The target is a pyridoxamine 5'-phosphate oxidase-related FMN-binding protein from Actinomycetes.

Target sequence: MKLDSAGLQVLFPQECMALLATAPIGRIVFTDRALPAVQPVNFVLDGTDIVIRTTVGSKLAAATRRTIVAFEADDFDPQGRTGWSVTVVGHARAVDDPQEAARLAGLPLMPWAPGERDHFIVIEAEQVSGRRITGS

Starting minibinder: SKEIIKKIAKKIMKENGAEEEFEEFEKEVEEYIEGDDEDDDFSLVLSLLYFMSQTVDKKSKLEFLKKVLKEVPFSKNNIKIIKKFARKTFNR

Co-folded model of the target and the binder:
């Protein structure tokens, strides 16, 4: 078992991605007018990529055009004092290719609203890290 | 149980022509999953399920999961997480 200096289990990156897939929501961390911003989002994995559905013209869409972002998800059971946290760092990009957008529209990700134009953001998982807390 | 899990995975990966990818997976995972307790077995199974989602078809992933859950004991919480992953990924 690989541990960090605080005694938390260091997770294998592929396990991190598996755990990430089980989370109901995640949080994208990005820069908004030179300040850190954190926004909860629904997401799915598309292979190794994180896919977020938003609307054209959103603050999130504007802030994530070819920028480095973080993405975090976790699940903790405070009674068992067990859980995990996964963080992904990578470049976010807007999906401009119509064929890619059509493919992503087929993913099980809630549309923003009926009749609104969908916009997809893809985060490439360039750095993946995670920790598990075991109740001992 | 790590040996049992790896044996089941190896057969399935070989049947799908992914033995080279599996050998690389085994080298990488050894840095993180060194033991053989339930937590190590759970970490290995989740890692394999994600790896398989990238390399083999849905039927092969289900076969792996069914065989592993039959042969290897897991806590109710760990089974819940494994099934949550399957529900979110196997039909996509």
């Amino acid at each position: 078992m690989k541990l960090d200096s605080a005694g938390l289990q260091v997770l294998f990156p592929q396990e991190c991605m598996a755990l990430l897939a089980t989370a109901p929501i995640g949080r994208i961390v990005f820069t908004d007018r030179a300040l850190p911003a954190v926004q909860p989002v629904n997401f799915v994995l598309d292979g190794t990529d994180i896919v977020i559905r938003t609307t054209v013209g959103s603050k999130l869409a504007a802030a994530t055009r070819r920028t480095i972002v973080a993405f975090e998800a976790d699940d903790f059971d405070p009674q068992g004092r067990t859980g995990w946290s996964v963080t992904v760092v990578g470049h976010a990009r807007a999906v401009d290719d119509p064929q890619e957008a059509a493919r992503l529209a087929g993913l099980p990700l809630m549309p923003w609203a009926p009749g609104e134009r969908d916009h997809f953001i893809v985060i490439e998982a360039e750095q993946v890290s995670g920790r598990r807390i075991t109740g001992s | 149980s790590k040996e049992i899990i790896k044996k089941i995975a190896k057969k399935i990966m070989k049947e799908n022509g992914a033995e080279e990818e599996f050998e690389e997976f085994e080298k990488e995972v050894e840095e993180y999953i060194e033991g053989d307790d339930e937590d190590d077995d759970f970490s290995l199974v989740l890692s394999l399920l994600y790896f398989m989602s990238q390399t083999v078809d849905k039927k092969s992933k289900l076969e792996f999961l069914k065989k592993v859950l039959k042969e290897v004991p897991f806590s109710k919480n760990n089974i819940k997480i494994i099934k949550k992953f399957a529900r979110k990924t196997f039909n996509r």

Every structure and every effect on binding described here is computed rather than measured.

## Candidate 1

In the starting design, Glu28 on the binder's second helix rests against the target's Phe12. Is Glu28→Val a good idea or a bad one for binding?

A bad one: predicted binding drops sharply. The candidate has no reliable modelled placement on the target, so contacts cannot explain the loss. Glutamate's charge or flexibility may matter here. The starting design remains the current lead.

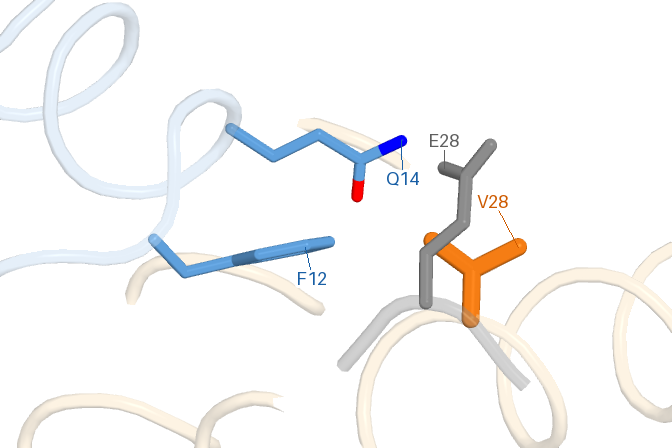
Glu28→Val, with the old side chain in gray, the new one in orange and the target's Phe12 and Gln14 in blue. These views use one predicted model apiece and draw its polar contacts as dashes; some don't hold up in repeat predictions, and the text doesn't count them.

## Candidate 2

Tyr50, on the binder's third helix, lies against Gln14, Met17 and Ala18 of a target helix. Could Tyr50→Phe weaken the interaction?

Unlikely; it is predicted to strengthen it. Phe50 keeps those contacts and adds the target's Thr48. Only the hydroxyl is removed, which suggests that this partly nonpolar patch prefers a ring with no polar tip to bury. The substitution is carried forward.

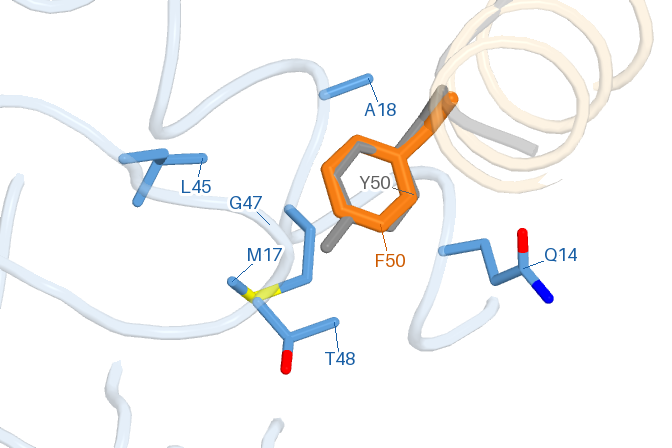
Tyr50→Phe among the target's Gln14, Met17, Ala18 and Thr48.

## Candidate 3

The binder's Ser43, also on the third helix, hydrogen-bonds to the target's Glu15 and Arg132. What does Ser43→Lys do to complex formation?

Complex formation is predicted to be strongly disfavored, and no trustworthy bound arrangement emerges. Lysine is probably too long to reproduce serine's hydrogen bonds, and it would bring a positive charge near Arg132. Ser43 stays.

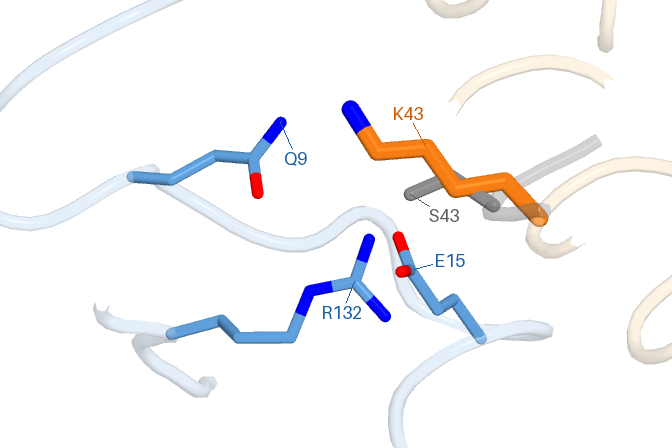
Ser43→Lys beside the target's Gln9, Glu15 and Arg132.

## Candidate 4

Phe42, on the binder's third helix, only grazes the target's Arg132. Is Phe42→Leu a good move or a bad one?

A bad one; computed affinity falls. Leu42 makes no lasting contact with the target. An aromatic ring can lie against arginine's flat charged group, and leucine may lack the reach or shape to replace it. The current lead keeps Phe42.

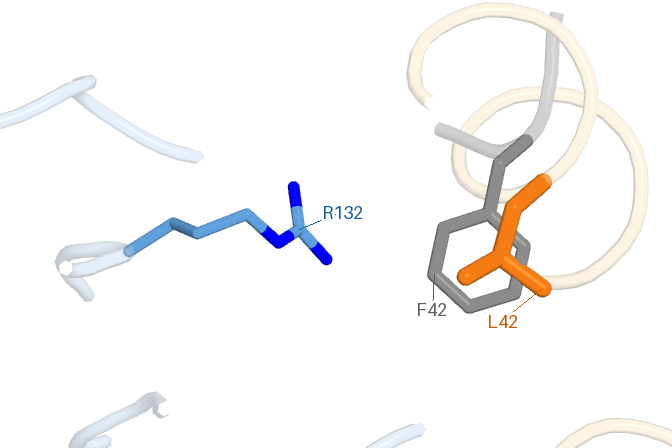
Phe42→Leu near the target's Arg132.

## Candidate 5

The binder's Phe50 touches the target's Gln14, Met17, Ala18 and Thr48. Could Phe50→Ser loosen the complex?

Yes, it is expected to weaken binding greatly. Ser50 hydrogen-bonds to the backbone of Gln14 and still touches Gln14 and Ala18, but no longer reaches Met17 or Thr48. The binder's Phe51 and Gln54 also lose hold of the target's Gln14 and Gly47, respectively. A hydrogen bond apparently cannot repay the loss of the ring's broad packing, and Phe50 is retained.

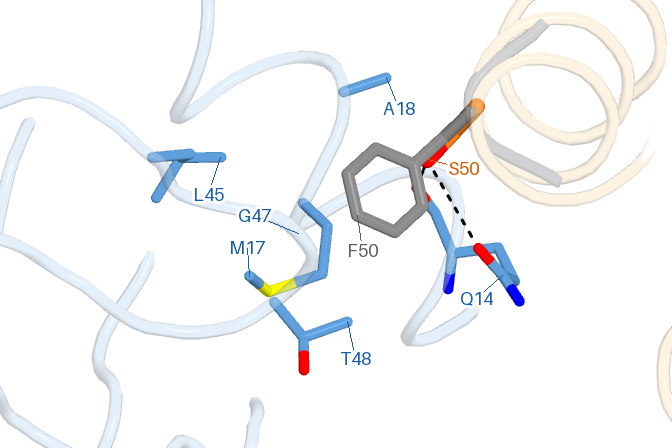
Phe50→Ser with the target's Gln14, Met17, Ala18 and Thr48.

## Candidate 6

Gly35 sits in the loop between the binder's second and third helices, with no persistent target contact. How does Gly35→Pro affect complex formation?

It is predicted to disfavor it. Pro35 does not engage the target either, while the binder's Phe51 loses its backbone hydrogen bond to the target's Gln14, and its Gln54 leaves the target's Gly47. Proline restricts the backbone, so a stiffer loop may alter how the third helix settles. Gly35 stays.

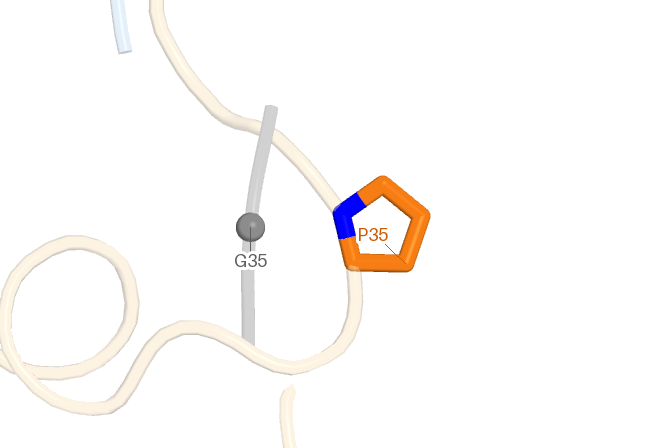
Gly35→Pro, with no target residue close enough to be drawn.

## Candidate 7

In the current lead, Phe50 still covers the target's Gln14, Met17, Ala18 and Thr48. Is Phe50→Ile good or bad for binding?

Bad: predicted binding falls steeply, and the candidate cannot be placed on the target with confidence. Hydrophobicity alone seems insufficient, since the shorter, branched isoleucine lacks a ring's flat surface. The substitution is dropped.

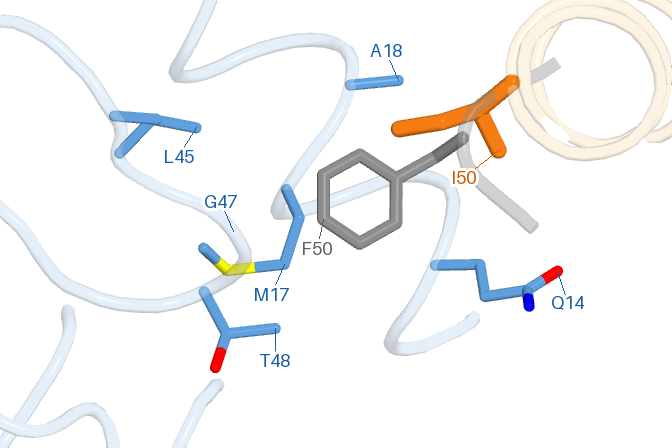
Phe50→Ile amid the target's Gln14, Met17, Ala18 and Thr48.

## Candidate 8

Val29, on the binder's second helix, presses against the target's Phe12. Could Val29→Ala weaken the interaction?

Unlikely; the modelled interaction grows stronger. Ala29 still meets Phe12. The binder's Ser47 now touches the target's Gln14 and hydrogen-bonds to the backbone of its Glu15, although the binder's Phe51 gives up its contacts with Gln14. Alanine favors helices, and its smaller size may let the partners fit more closely. Ala29 joins Phe50 in the current lead.

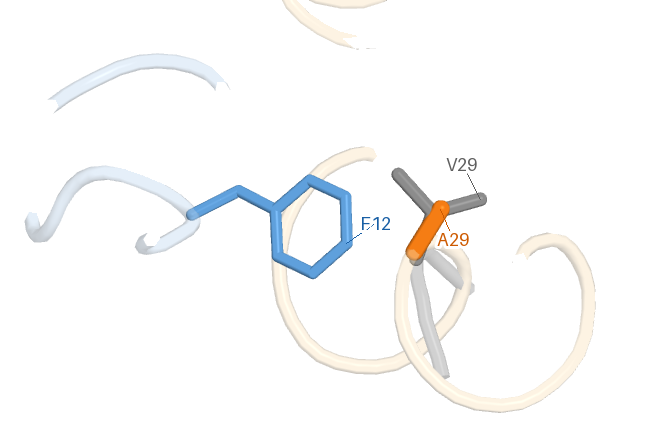
Val29→Ala next to the target's Phe12.

## Candidate 9

With Ala29 beside it, the binder's Glu28 still leans on the target's Phe12. What effect does Glu28→Trp have on complex formation?

The complex is predicted to be far less favorable, with no dependable bound structure. Valine and tryptophan differ greatly in size yet fare alike, which suggests that the loss of a charged, flexible side chain is the problem. Glu28 stays.

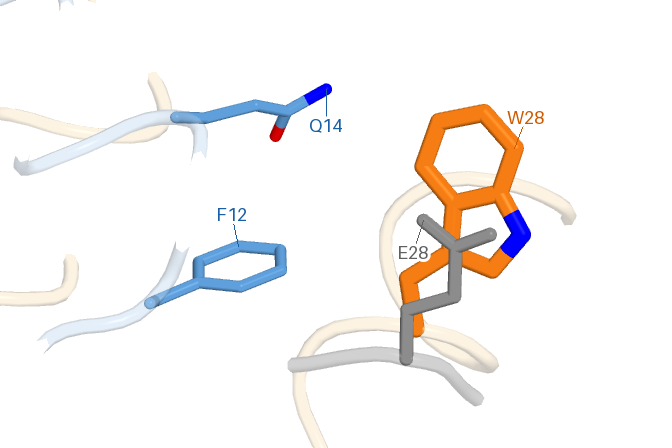
Glu28→Trp beside the target's Phe12 and Gln14.

## Candidate 10

Now that the current lead carries Ala29, its Phe42 brushes the target's Glu15 as well as Arg132. Is Phe42→Leu a good or bad idea in this setting?

A bad idea; predicted affinity declines. Leu42 again has no stable partner, and the binder's Lys84 loses its hydrogen bond to the backbone of the target's Thr22. The ring seems to contribute more than its light contacts imply, and it is kept.

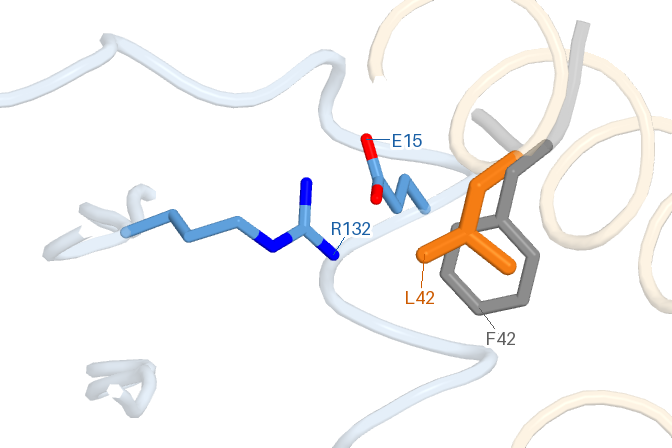
Phe42→Leu with the target's Glu15 and Arg132.

## Candidate 11

Ser47, on the binder's third helix, nestles against the target's Phe12 and Gln14 and hydrogen-bonds to the backbone of its Glu15. Could Ser47→Asp weaken binding?

Yes, severely, according to the prediction, which yields no convincing complex. Aspartate would put a negative charge in a tight space near Glu15, probably incurring both repulsion and a cost for shedding water. The current lead is unchanged.

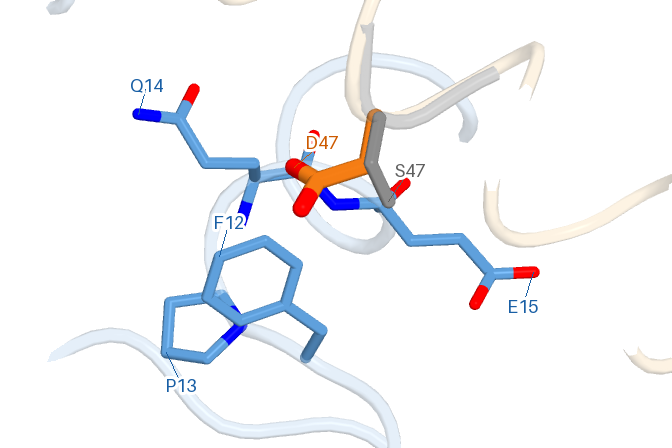
Ser47→Asp laid onto the earlier design's pose, with the target's Phe12, Pro13, Gln14 and Glu15.

## Candidate 12

Phe85, on the binder's fifth helix, contacts Ala18, Ala21 and Thr22 along the target helix. What does Phe85→Val mean for complex formation?

Complex formation is predicted to be favored. Val85 touches only Ala18, while the binder's Lys88 gains contact with Ala21. A compact hydrophobic side chain may let these helices sit together more comfortably than the ring does. Val85 is carried forward with Ala29 and Phe50.

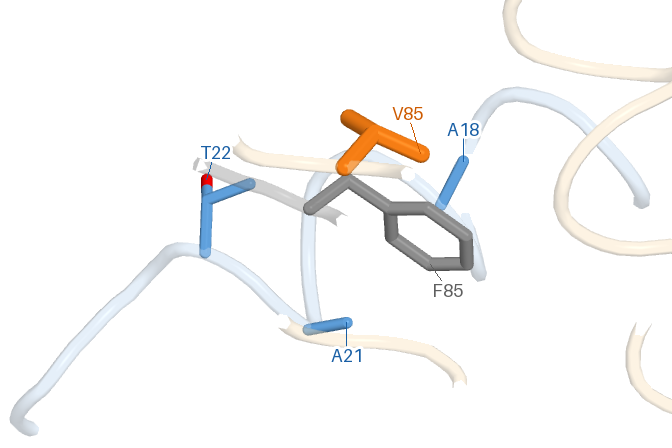
Phe85→Val by the target's Ala18, Ala21 and Thr22.

## Candidate 13

The binder's Ser47 now fits against the target's Phe12, Gln14 and Glu15, keeping its hydrogen bond to the Glu15 backbone. Is Ser47→Phe a good choice or a poor one?

A poor one; computed binding is much weaker. Phe47 touches Phe12 and Gln14 but loses Glu15. The binder's Phe25 comes away from Phe12 and Gln14, and its Glu28 trades Phe12 for a hydrogen bond to Gln14. The binder also gains an Ile33 contact with Phe12 and a salt bridge from Asp39 to the target's Arg132, but these apparently cannot offset wedging a ring into a small space. Ser47 stays.

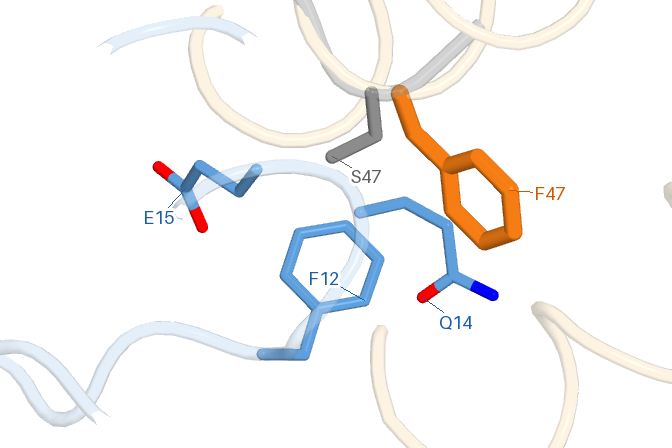
Ser47→Phe among the target's Phe12, Gln14 and Glu15.

## Candidate 14

Glu34, in the loop after the binder's second helix, touches the target's Lys2. Could Glu34→Ile weaken the interaction?

Unlikely; it is expected to stay similar. Ile34 also touches Lys2, so glutamate's negative charge seems to add little here, despite the neighboring lysine. The substitution is not adopted.

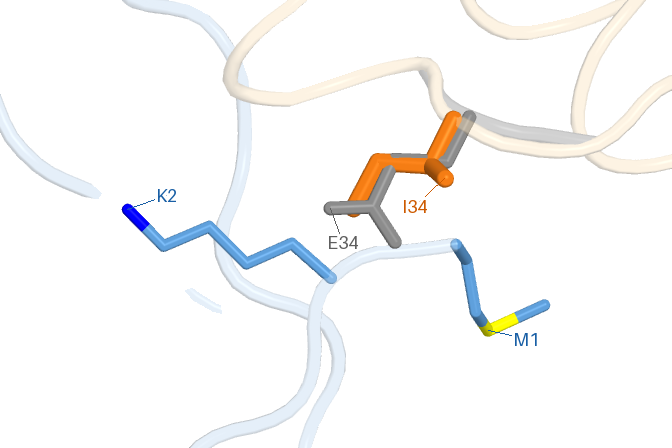
Glu34→Ile near the target's Met1 and Lys2.

## Candidate 15

The current lead thus still has Glu34 against the target's Lys2. How does Glu34→Ser bear on complex formation?

It is predicted to leave it essentially unaffected. Ser34 hydrogen-bonds to the backbone of the target's Met1, and the binder's Tyr32 and Ile33 pick up the target's Lys2 and Phe12, respectively. Contacts around the target's chain end may be too flexible to count for much. Glu34 remains.

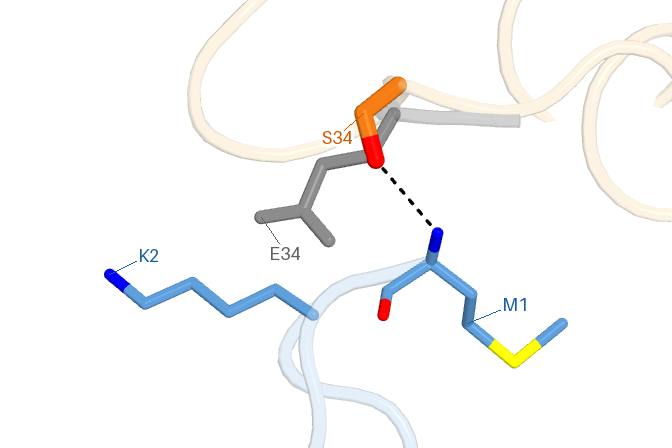
Ser replacing Glu34 alongside the target's Met1 and Lys2.

## Candidate 16

The binder's Ser47 remains tucked against the target's Phe12, Gln14 and Glu15, bonded to the Glu15 backbone. Is Ser47→Trp a good idea or a bad one?

A bad one: predicted affinity plunges. The binder shifts on the target, and Trp47 meets Phe12 and Gln14 but not Glu15. The binder's Phe25 and Glu28 leave Phe12, and Phe25 also leaves Gln14. Its Ile33 reaches Phe12 instead, while its Asp39 forms a salt bridge with the target's Arg132 and touches Thr134 nearby. As with phenylalanine, bulk probably pries part of the second helix away. Ser47 is kept.

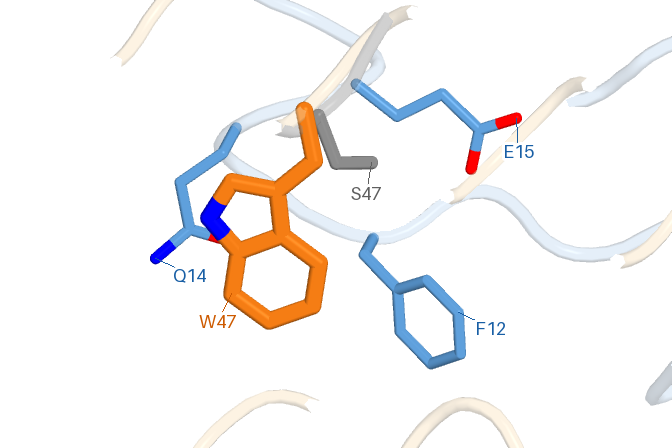
Ser47→Trp with the target's Phe12, Gln14 and Glu15.

## Candidate 17

The binder's Ala29 lies against the target's Phe12. Could Ala29→Phe weaken the interaction?

Yes, weaker binding is predicted. Phe29 still contacts Phe12, but the binder's Ser47 loses both its packing and its hydrogen bond with the target's Glu15. Since alanine also outperforms valine, a small residue here seems to help Ser47 reach the target backbone. Ala29 stays.

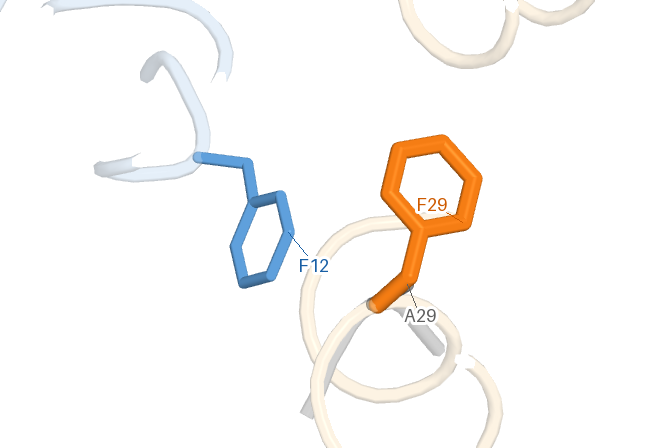
Ala29→Phe beside the target's Phe12.

## Candidate 18

Asp39, early in the binder's third helix, touches the target's Met1. What follows for complex formation from Asp39→Ser?

Little or no change is predicted. Ser39 only skims the target's Met1 and Gln9, suggesting that neither the charge nor the original contact contributes much. The current lead keeps Asp39.

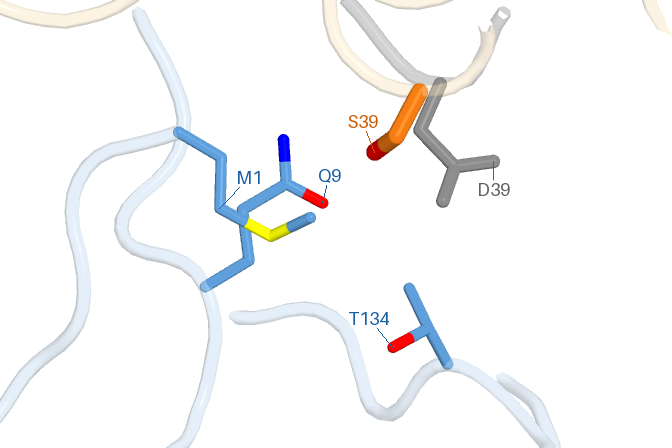
Asp39→Ser near the target's Met1, Gln9 and Thr134.

## What the predictions favor

The best design overall combines Val29→Ala, Tyr50→Phe and Phe85→Val. Its interface is modelled with confidence, and its predicted binding is far better than that of the start.

Final minibinder: SKEIIKKIAKKIMKENGAEEEFEEFEKEAEEYIEGDDEDDDFSLVLSLLFFMSQTVDKKSKLEFLKKVLKEVPFSKNNIKIIKKVARKTFNR

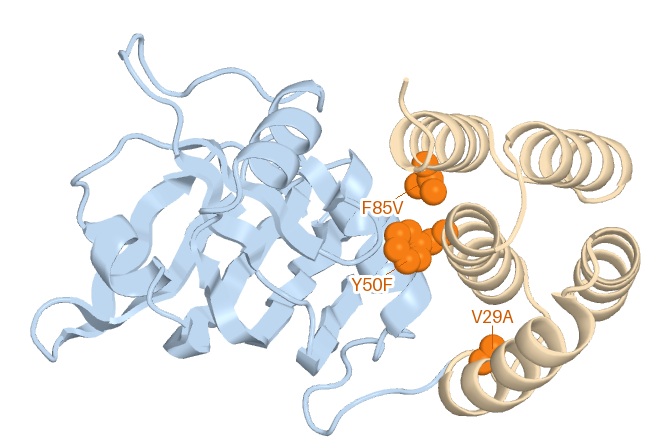
The whole final complex, with the target in pale blue, the binder in pale orange and the side chains that differ from the start as orange spheres.

The predictions favor a binder that surrounds the target's Phe12 and fits closely along its helix from Pro13 to Thr22. Around Phe12 sit the binder's Phe25, Glu28, Ala29 and Tyr32. Position 28 favors glutamate over the hydrophobic alternatives tried, and position 29 favors a small side chain. Phe25 and Tyr32 are never varied, so their importance is inferred from contacts alone.

On the binder's third helix, the predictions favor small hydrogen-bonding residues at 43 and 47: Ser43 reaches the target's Gln9, Glu15 and Arg132, and Ser47 the Glu15 backbone. Phenylalanine is preferred at 42, beside Arg132, and at 50, over the target's Met17, Ala18 and Thr48. On the fifth helix, a compact valine at 85 suits the surface at Ala18. Binder positions 34 and 39 tolerate the substitutions tried without benefiting.

The changes to avoid in the binder, by these predictions, are valine or tryptophan at 28, bulk at 29, proline at 35, lysine at 43, a negative charge or a large ring at 47, and removal of the aromatic ring at 42 or 50.